# Fitting a helical minibinder to WD repeat-containing protein 13

This site on WD repeat-containing protein 13 poses a mixed chemical problem. Methionines and valines lie close to acidic side chains and exposed backbone, so a binder has to cover greasy surface without leaving polar groups short of partners. The candidate here is a 73-residue minibinder with three helices.

Target sequence: LNTHTYLLPPGSVVPTSAAEASRAMAGDTSLSENYAFAGMYHVFDQHVDEAVPRVRFANDDRHRLACCSLDGSISLCQLVPAPPTVLRVLRGHTRGVSDFAWSLSNDILVSTSLDATMRIWASEDGRCIREIPDPDGAELLCCTFQPVNNNLTVVGNAKHNVHVMNISTGKKVKGGSSKLTGRVLALSFDAPGRLLWAGDDRGSVFSFLFDMATGKLTKAKRLVVHEGSPVTSISARSWVSREARDPSLLINACLNKLLLYRVVDNEGTLQLKRSFPIEQSSHPVRSIFCPLMSFRQGACVVTGSEDMCVHFFDVERAAKAAVNKLQGHSAPVLDVSFNCDESLLASSDASGMVIVWRREQK

Starting binder: MDPILAHKLKFFKRAIRKAKTPEEAVRLIQHFNGVPAQYAGDPDAREVWERAAAVFLEVLERLEREERRRKGL

The two are predicted to dock like this:
Amino acid sequence: LNTHTYLLPPGSVVPTSAAEASRAMAGDTSLSENYAFAGMYHVFDQHVDEAVPRVRFANDDRHRLACCSLDGSISLCQLVPAPPTVLRVLRGHTRGVSDFAWSLSNDILVSTSLDATMRIWASEDGRCIREIPDPDGAELLCCTFQPVNNNLTVVGNAKHNVHVMNISTGKKVKGGSSKLTGRVLALSFDAPGRLLWAGDDRGSVFSFLFDMATGKLTKAKRLVVHEGSPVTSISARSWVSREARDPSLLINACLNKLLLYRVVDNEGTLQLKRSFPIEQSSHPVRSIFCPLMSFRQGACVVTGSEDMCVHFFDVERAAKAAVNKLQGHSAPVLDVSFNCDESLLASSDASGMVIVWRREQK
Amino acid sequence: MDPILAHKLKFFKRAIRKAKTPEEAVRLIQHFNGVPAQYAGDPDAREVWERAAAVFLEVLERLEREERRRKGL
């Protein structure tokens, strides 16, 4: 006979009625219209079977999205006119693409790969402008632009180094390198570009002073978030609201918590302010601050999670900070990105699924 | 079938076929019910669920048979 029924709790595993399916389709969390990203606009599958560790809307553009994959490619997607299309696929990396970033003007992308190279791409036509080997010959794991001088980038590699790279010359900046205590998984500048934080797979976050005139890094502070728990994401708040005036960092680490730190001095010293429960014990899960609308309600943050959901927290609420949870993925959710006006949210997962969410319509 | 639901089903089927234990398969089918409210009462959503359940039962039977074999039952 049917032994699967014995293994399943009554009424919970395999919906047997339209009412159960309808409740599952409507979600099980309370929704606020301010946080109601429960509508699905599109699903991209061009990277199926290979993780998409990073997804990013272009700066100041509502409808251009890029994602990178461990299949070795980057796709540039156009969301309008409907139906959304994959406009270009950037090929060249011979191993998985670990990270990428849009330049401020969106005219170039920088990518890092397990093939131990970074590449510079023209976004308009998809041409690879330059391929730059890692100075240590190591797998490259993360990258970011210097936010004021996009001629400079910072990369983190598997041999524990961060390097400031000049993308015009293809060379590292003298004095712009520093060693951490583990494989470098996360990088973030503050908005002025004077402070850089880097996180490693041994659980440390280092701060660096960045010299705008020379590109040199000076190591300043070390925080041990949790020994041995990889730090997979660092996001700096790029703006200050009436209710969120403290400079803050949002940090994911493999310890089943999303962490919010206050930046307490000019050397990047961090003080833990709050933590929020998520599932993250092993995957490179990332999180972001919401770019705009959250300042009306306090700061909203959004994170992936190994429970296959996108989680929303309002970090200024004393109670019931969890304000939304999106179900649609069938694998750990690795990254999230809002477009510039918060009309769309993208999420990507370990199986290659990318979902573009919209606000629920009545 | 609605293309969004078809893609969701595609990814679910790939995930559940890779499941290594009955408990993993059960978690996946239980989670799959969480589609957006835009499909509440949609007959395509019911069809997608029925197809997902069929794949789940197939996978569960295989995994339980493999578990019995490893334990010599």

All structures and outcomes here come from computational prediction, and none from an experiment. Each variant is built on and compared with the reference, the best design so far, which is initially the starting binder.

## 1. Ile29→Leu and Pro36→Phe

Ile29→Leu with Pro36→Phe, both in helix 2, scores far below the reference. The binder's Ile29 has no stable partner, while Pro36 rests against target Met40. The variant cannot be placed reliably. Crowding by the phenyl ring is plausible, but the two mutations are not separated.

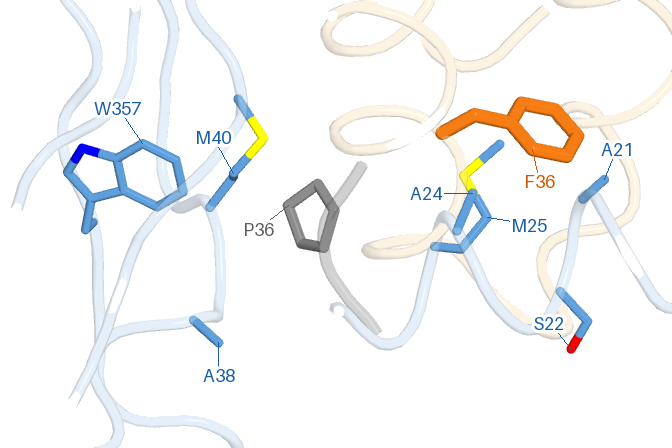
Pro36→Phe overlaid on the reference pose, with the old side chain gray, the new one orange, and target residues including Met25, Met40 and Trp357 blue. Only one of the repeated predictions is pictured each time, with dashes for its possible hydrogen bonds; the discussion ignores those that don't recur across predictions.

## 2. His31→Tyr and Ala45→Tyr

With His31→Tyr in helix 2 and Ala45→Tyr in helix 3, computed binding goes down sharply. The binder's His31 lies against target Met308 and Gln327 and hydrogen-bonds to the backbone of Met308 and His329, whereas binder Ala45 makes no lasting contact. No dependable pose emerges. Tyrosine probably cannot reproduce the imidazole's bonding geometry, though either mutation could be responsible.

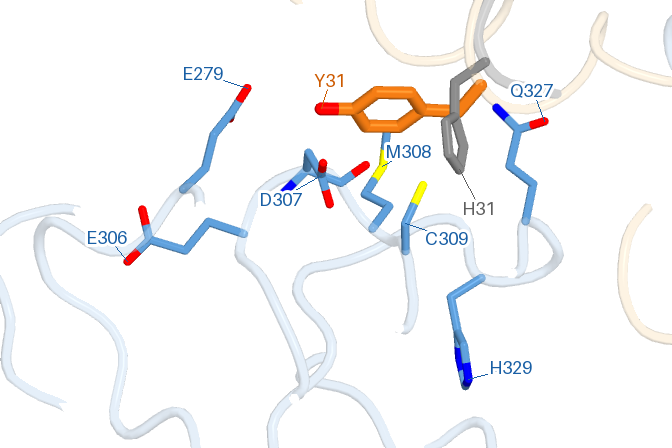
His31→Tyr on the reference pose, near target Met308, Gln327 and His329.

## 3. Phe11→Val and Val26→Met

Pairing Phe11→Val in helix 1 with Val26→Met in helix 2 is expected to hurt badly. The binder's Phe11 spans target Asp45, Val48, Ser351, Gly352 and Met353, while its Val26 has no consistent contact at this stage. Valine likely leaves much of the ring's space empty, but the variant's placement is uncertain and Met26 may contribute.

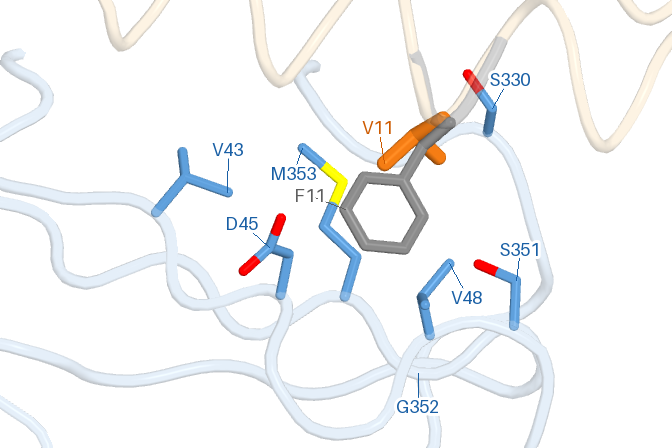
Phe11→Val on the reference pose, among target Asp45, Val48 and Met353.

## 4. Ala53→Leu

The helix 3 mutation Ala53→Leu scores below the reference. Neither side chain steadily engages the target, yet the binder shifts and its Leu57 loses touch with target His4. The extra bulk may act indirectly, by changing how helix 3 sits.

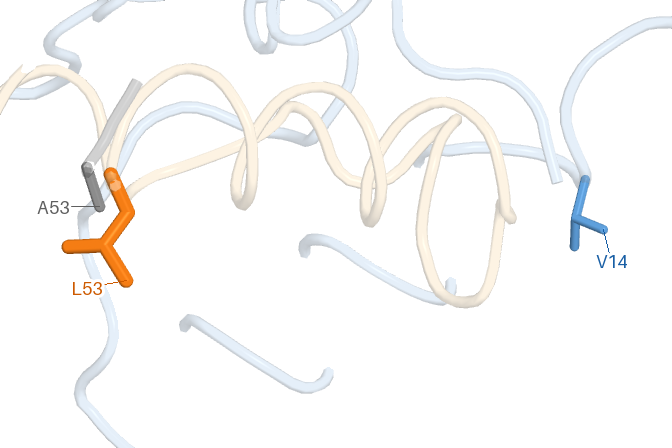
Ala53→Leu, shown with target Val14.

## 5. Pro36→Ile

Pro36→Ile alone sends computed binding far down. Where the proline sat against target Met40, there is now no trustworthy arrangement to inspect. In this pose, that part of helix 2 may need proline's compact shape or its restricted backbone.

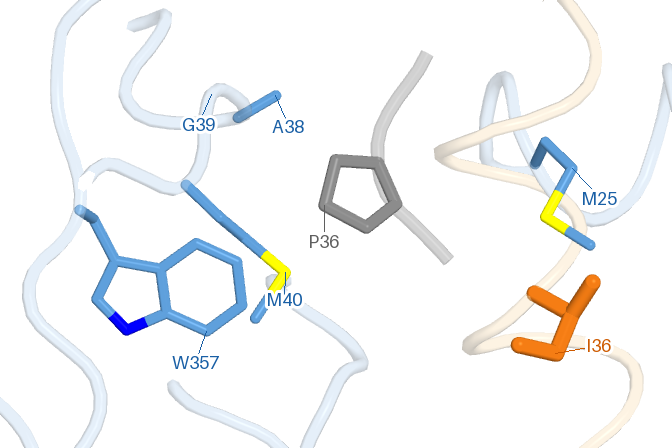
Pro36→Ile on the reference pose, beside target Ala38, Met40 and Trp357.

## 6. Pro36→Tyr

Pro36→Tyr scores far below the reference. Again the binder finds no convincing placement. Together with the phenylalanine and isoleucine results, this suggests little room for bulk while binder position 36 lies against target Met40.

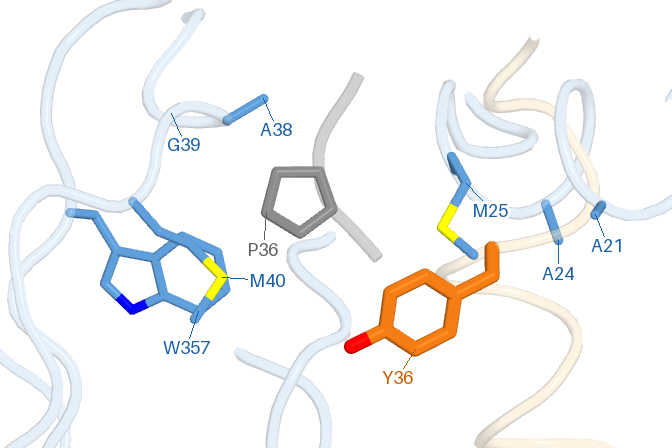
Pro36→Tyr on the reference pose, near target Met25, Met40 and Trp357.

## 7. Gln38→Asn

Gln38→Asn, in helix 2, is expected to hurt considerably. The glutamine both nestles against target Met40 and hydrogen-bonds to its backbone. Asparagine, one methylene shorter, keeps the bond but loses the packing, and binder Leu57 moves from target His4 to Thr3. The hydrogen bond alone seems insufficient here.

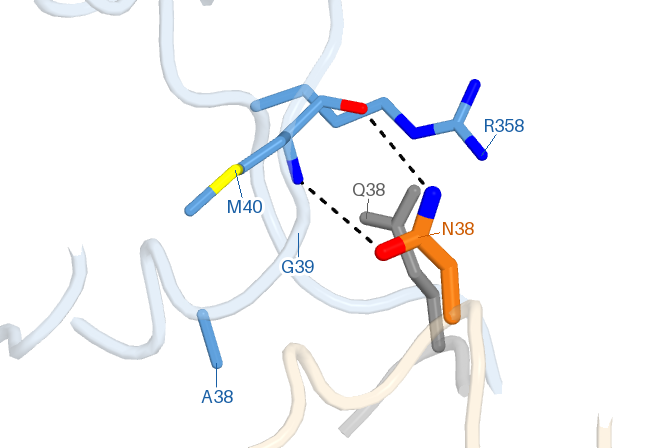
Gln38→Asn, with target Ala38, Gly39, Met40 and Arg358.

## 8. Leu28→Tyr and Ala53→Ser

For Leu28→Tyr in helix 2 plus Ala53→Ser in helix 3, computed binding goes down steeply. The binder's Leu28 makes a hydrophobic contact with target Met308, while Ala53 has no regular partner. A larger, more polar ring may suit that methionine poorly, but with two mutations and an unresolved pose, the cause stays open.

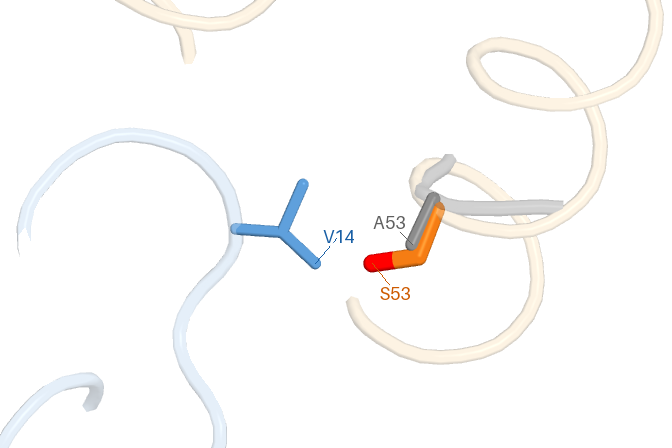
Ala53→Ser on the reference pose, with target Val14.

## 9. Lys8→Leu

Lys8→Leu, in helix 1, scores far above the reference and is carried forward. The lysine lies against target Met40 and Met353 and hydrogen-bonds to the backbone of Gly328. Leucine gives up that bond but keeps both methionine contacts, probably sparing the cost of partly burying a charge.

The binder also resettles. Its Tyr39 now touches target Met40 and bonds to the backbone of Gln327. In exchange, binder Pro36 leaves Met40, binder Gln38 loses its bond to that residue's backbone, and binder Leu57 leaves target His4.

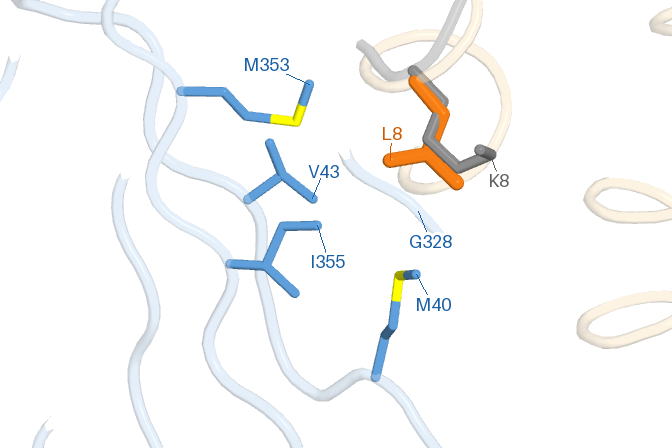
Lys8→Leu, among target Met40, Gly328 and Met353.

## 10. Lys10→Glu

Lys10→Glu, in helix 1, scores about level with the new reference and is not kept. The lysine's salt bridge to target Asp45 disappears, and glutamate finds no replacement. That ion pair apparently adds little, perhaps because water solvates the separated charges nearly as well.

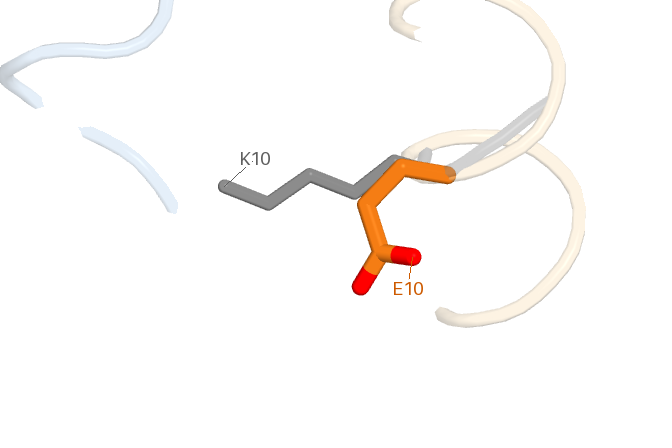
Lys10→Glu, with the reference laid onto the new pose and no target residue near enough to draw.

## 11. Ile4→Tyr and Arg14→Asn

Combining Ile4→Tyr and Arg14→Asn in helix 1 is expected to hurt greatly. The binder's Ile4 touches target Met40 and Tyr41, and its Arg14 lies along target Val48 while pairing with Asp49. Asparagine lacks arginine's reach and charge, and tyrosine may crowd its neighbours. The complex is too uncertain to distinguish these explanations.

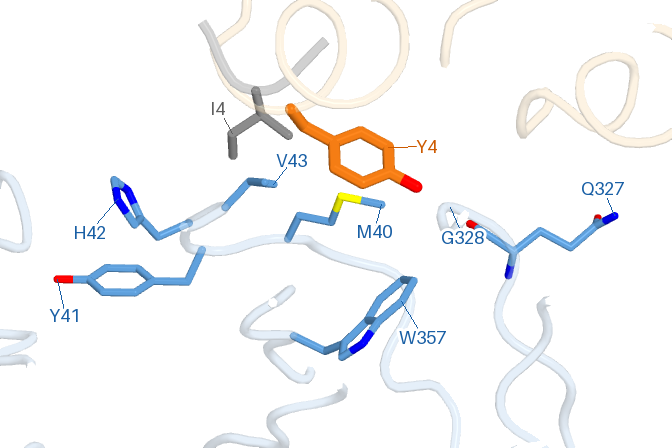
Ile4→Tyr on the reference pose, beside target Met40, Tyr41 and His42.

## 12. Phe11→Trp

With Phe11→Trp, computed binding goes down a long way. The indole reaches the same target residues as the phenyl ring, but the pose moves and binder His7 no longer packs against target Asp45. The larger ring seems to fit only by displacing helix 1.

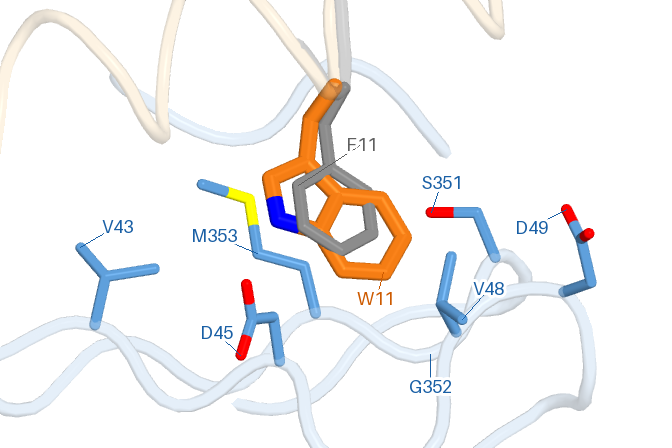
Phe11→Trp near target Asp45, Val48 and Met353, with the reference laid onto the new pose.

## 13. Arg14→Lys and Leu28→His

The variant carrying Arg14→Lys and Leu28→His scores below the reference. Lysine preserves the contact with target Val48 and the salt bridge to Asp49, and histidine still meets target Met308. Binder Phe12 gains contact with target Gly328, His329 and Ser330, while binder His7 loses its packing against Asp45. These contacts do not clearly explain the decline.

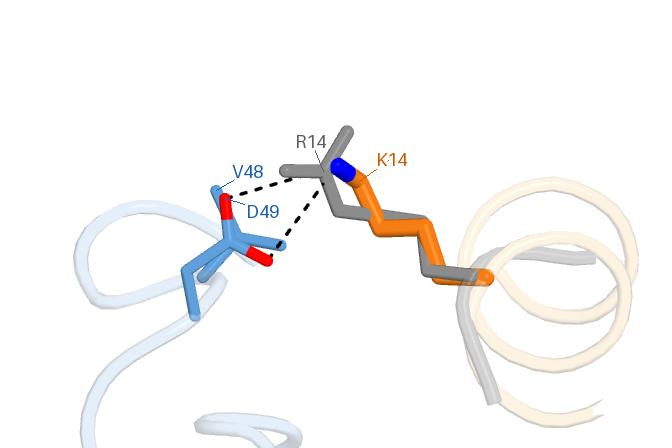
Arg14→Lys beside target Val48 and Asp49, with the reference laid onto the new pose.

## 14. Phe11→Ser

Phe11→Ser scores far below the reference. Of the ring's target partners, serine retains only Met353. The binder shifts, and its Tyr39 loses the bond to the backbone of target Gln327. Since both serine and tryptophan fare poorly, this patch appears to select for size and shape as well as hydrophobicity.

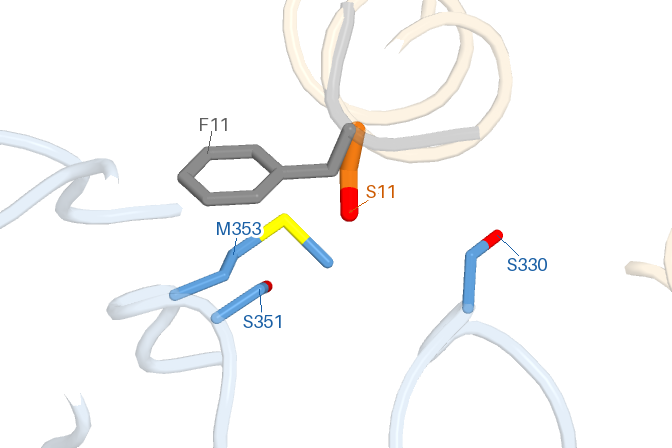
Phe11→Ser near target Ser330, Ser351 and Met353, with the reference laid onto the new pose.

## 15. Ile4→Met and Leu28→Ile

Ile4→Met together with Leu28→Ile drives computed binding far down. The binder's Met4 extends beyond target Met40 and Tyr41 to His42 and Val43, but its Ile28 no longer holds target Met308. Isoleucine branches closer to the backbone than leucine and may fall short of the methionine, although neither mutation is tested alone.

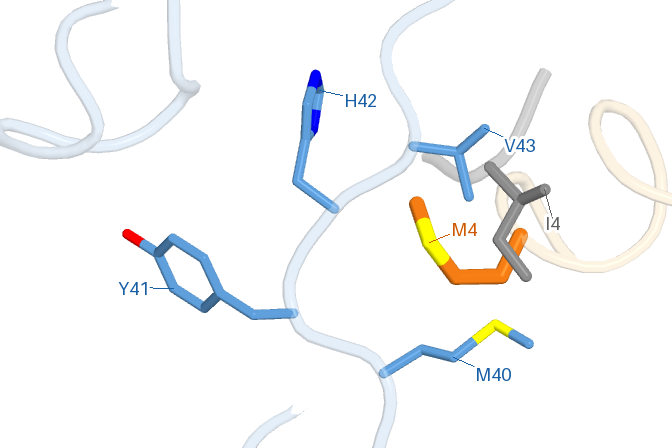
Ile4→Met, along target Met40, Tyr41, His42 and Val43.

## 16. Pro36→Met and Asp42→Asn

Pro36→Met in helix 2, with Asp42→Asn in the following loop, is expected to help, and both are kept. Neither position has a steady target contact before or after. Nearby, binder Val35 gains contact with target Gly328, and binder Gln38 takes over from Tyr39 in bonding to the backbone of target Gln327.

The benefit looks indirect and cannot be assigned to either mutation. Position 36 may tolerate replacement now because Lys8→Leu has moved it off target Met40, or because methionine is more flexible than the earlier substitutes.

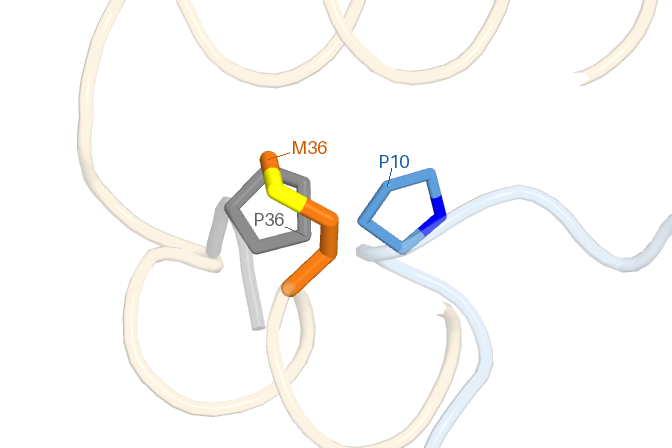
Pro36→Met with target Pro10, the reference laid onto the new pose.

## The final design

The best design carries Lys8→Leu, Pro36→Met and Asp42→Asn. It scores far above the starting binder, and its interface is confidently predicted.

Final binder: MDPILAHLLKFFKRAIRKAKTPEEAVRLIQHFNGVMAQYAGNPDAREVWERAAAVFLEVLERLEREERRRKGL

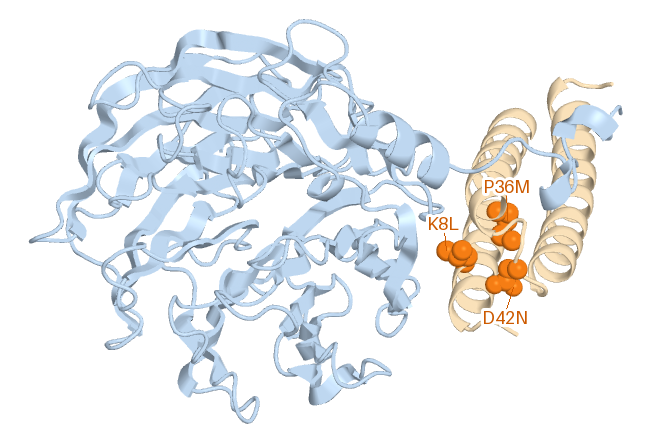
The final complex, with the target pale blue, the binder pale orange and the mutated side chains as orange spheres.

## What this target wants

Along helix 1, the predictions favor an aliphatic side chain at position 8 against target Met40, and phenylalanine at 11 across target Val48, Gly352 and Met353. The binder's Ile4 adds cover for Met40, and its His7 bonds to target Asp45. Basic residues at 14 and 18 pair with target Asp49, whereas the salt bridge from position 10 appears dispensable.

On helix 2, the preferred design keeps Leu28 against target Met308 and has His31 and Gln38 bonding to target backbone, though the evidence for 28 and 31 comes only from double mutants. Binder Val35 and Tyr39 add packing. In the final model, helix 3 also lays Trp49, Phe56, Leu57 and Leu60 along the start of the target chain, a hydrophobic face that no variant directly tests.

The predictions argue against lysine at 8, a much smaller or larger residue at 11, and leucine at 53. In the starting pose they also disfavor a shorter amide at 38, and branched or aromatic bulk at 36 while that position lies against target Met40.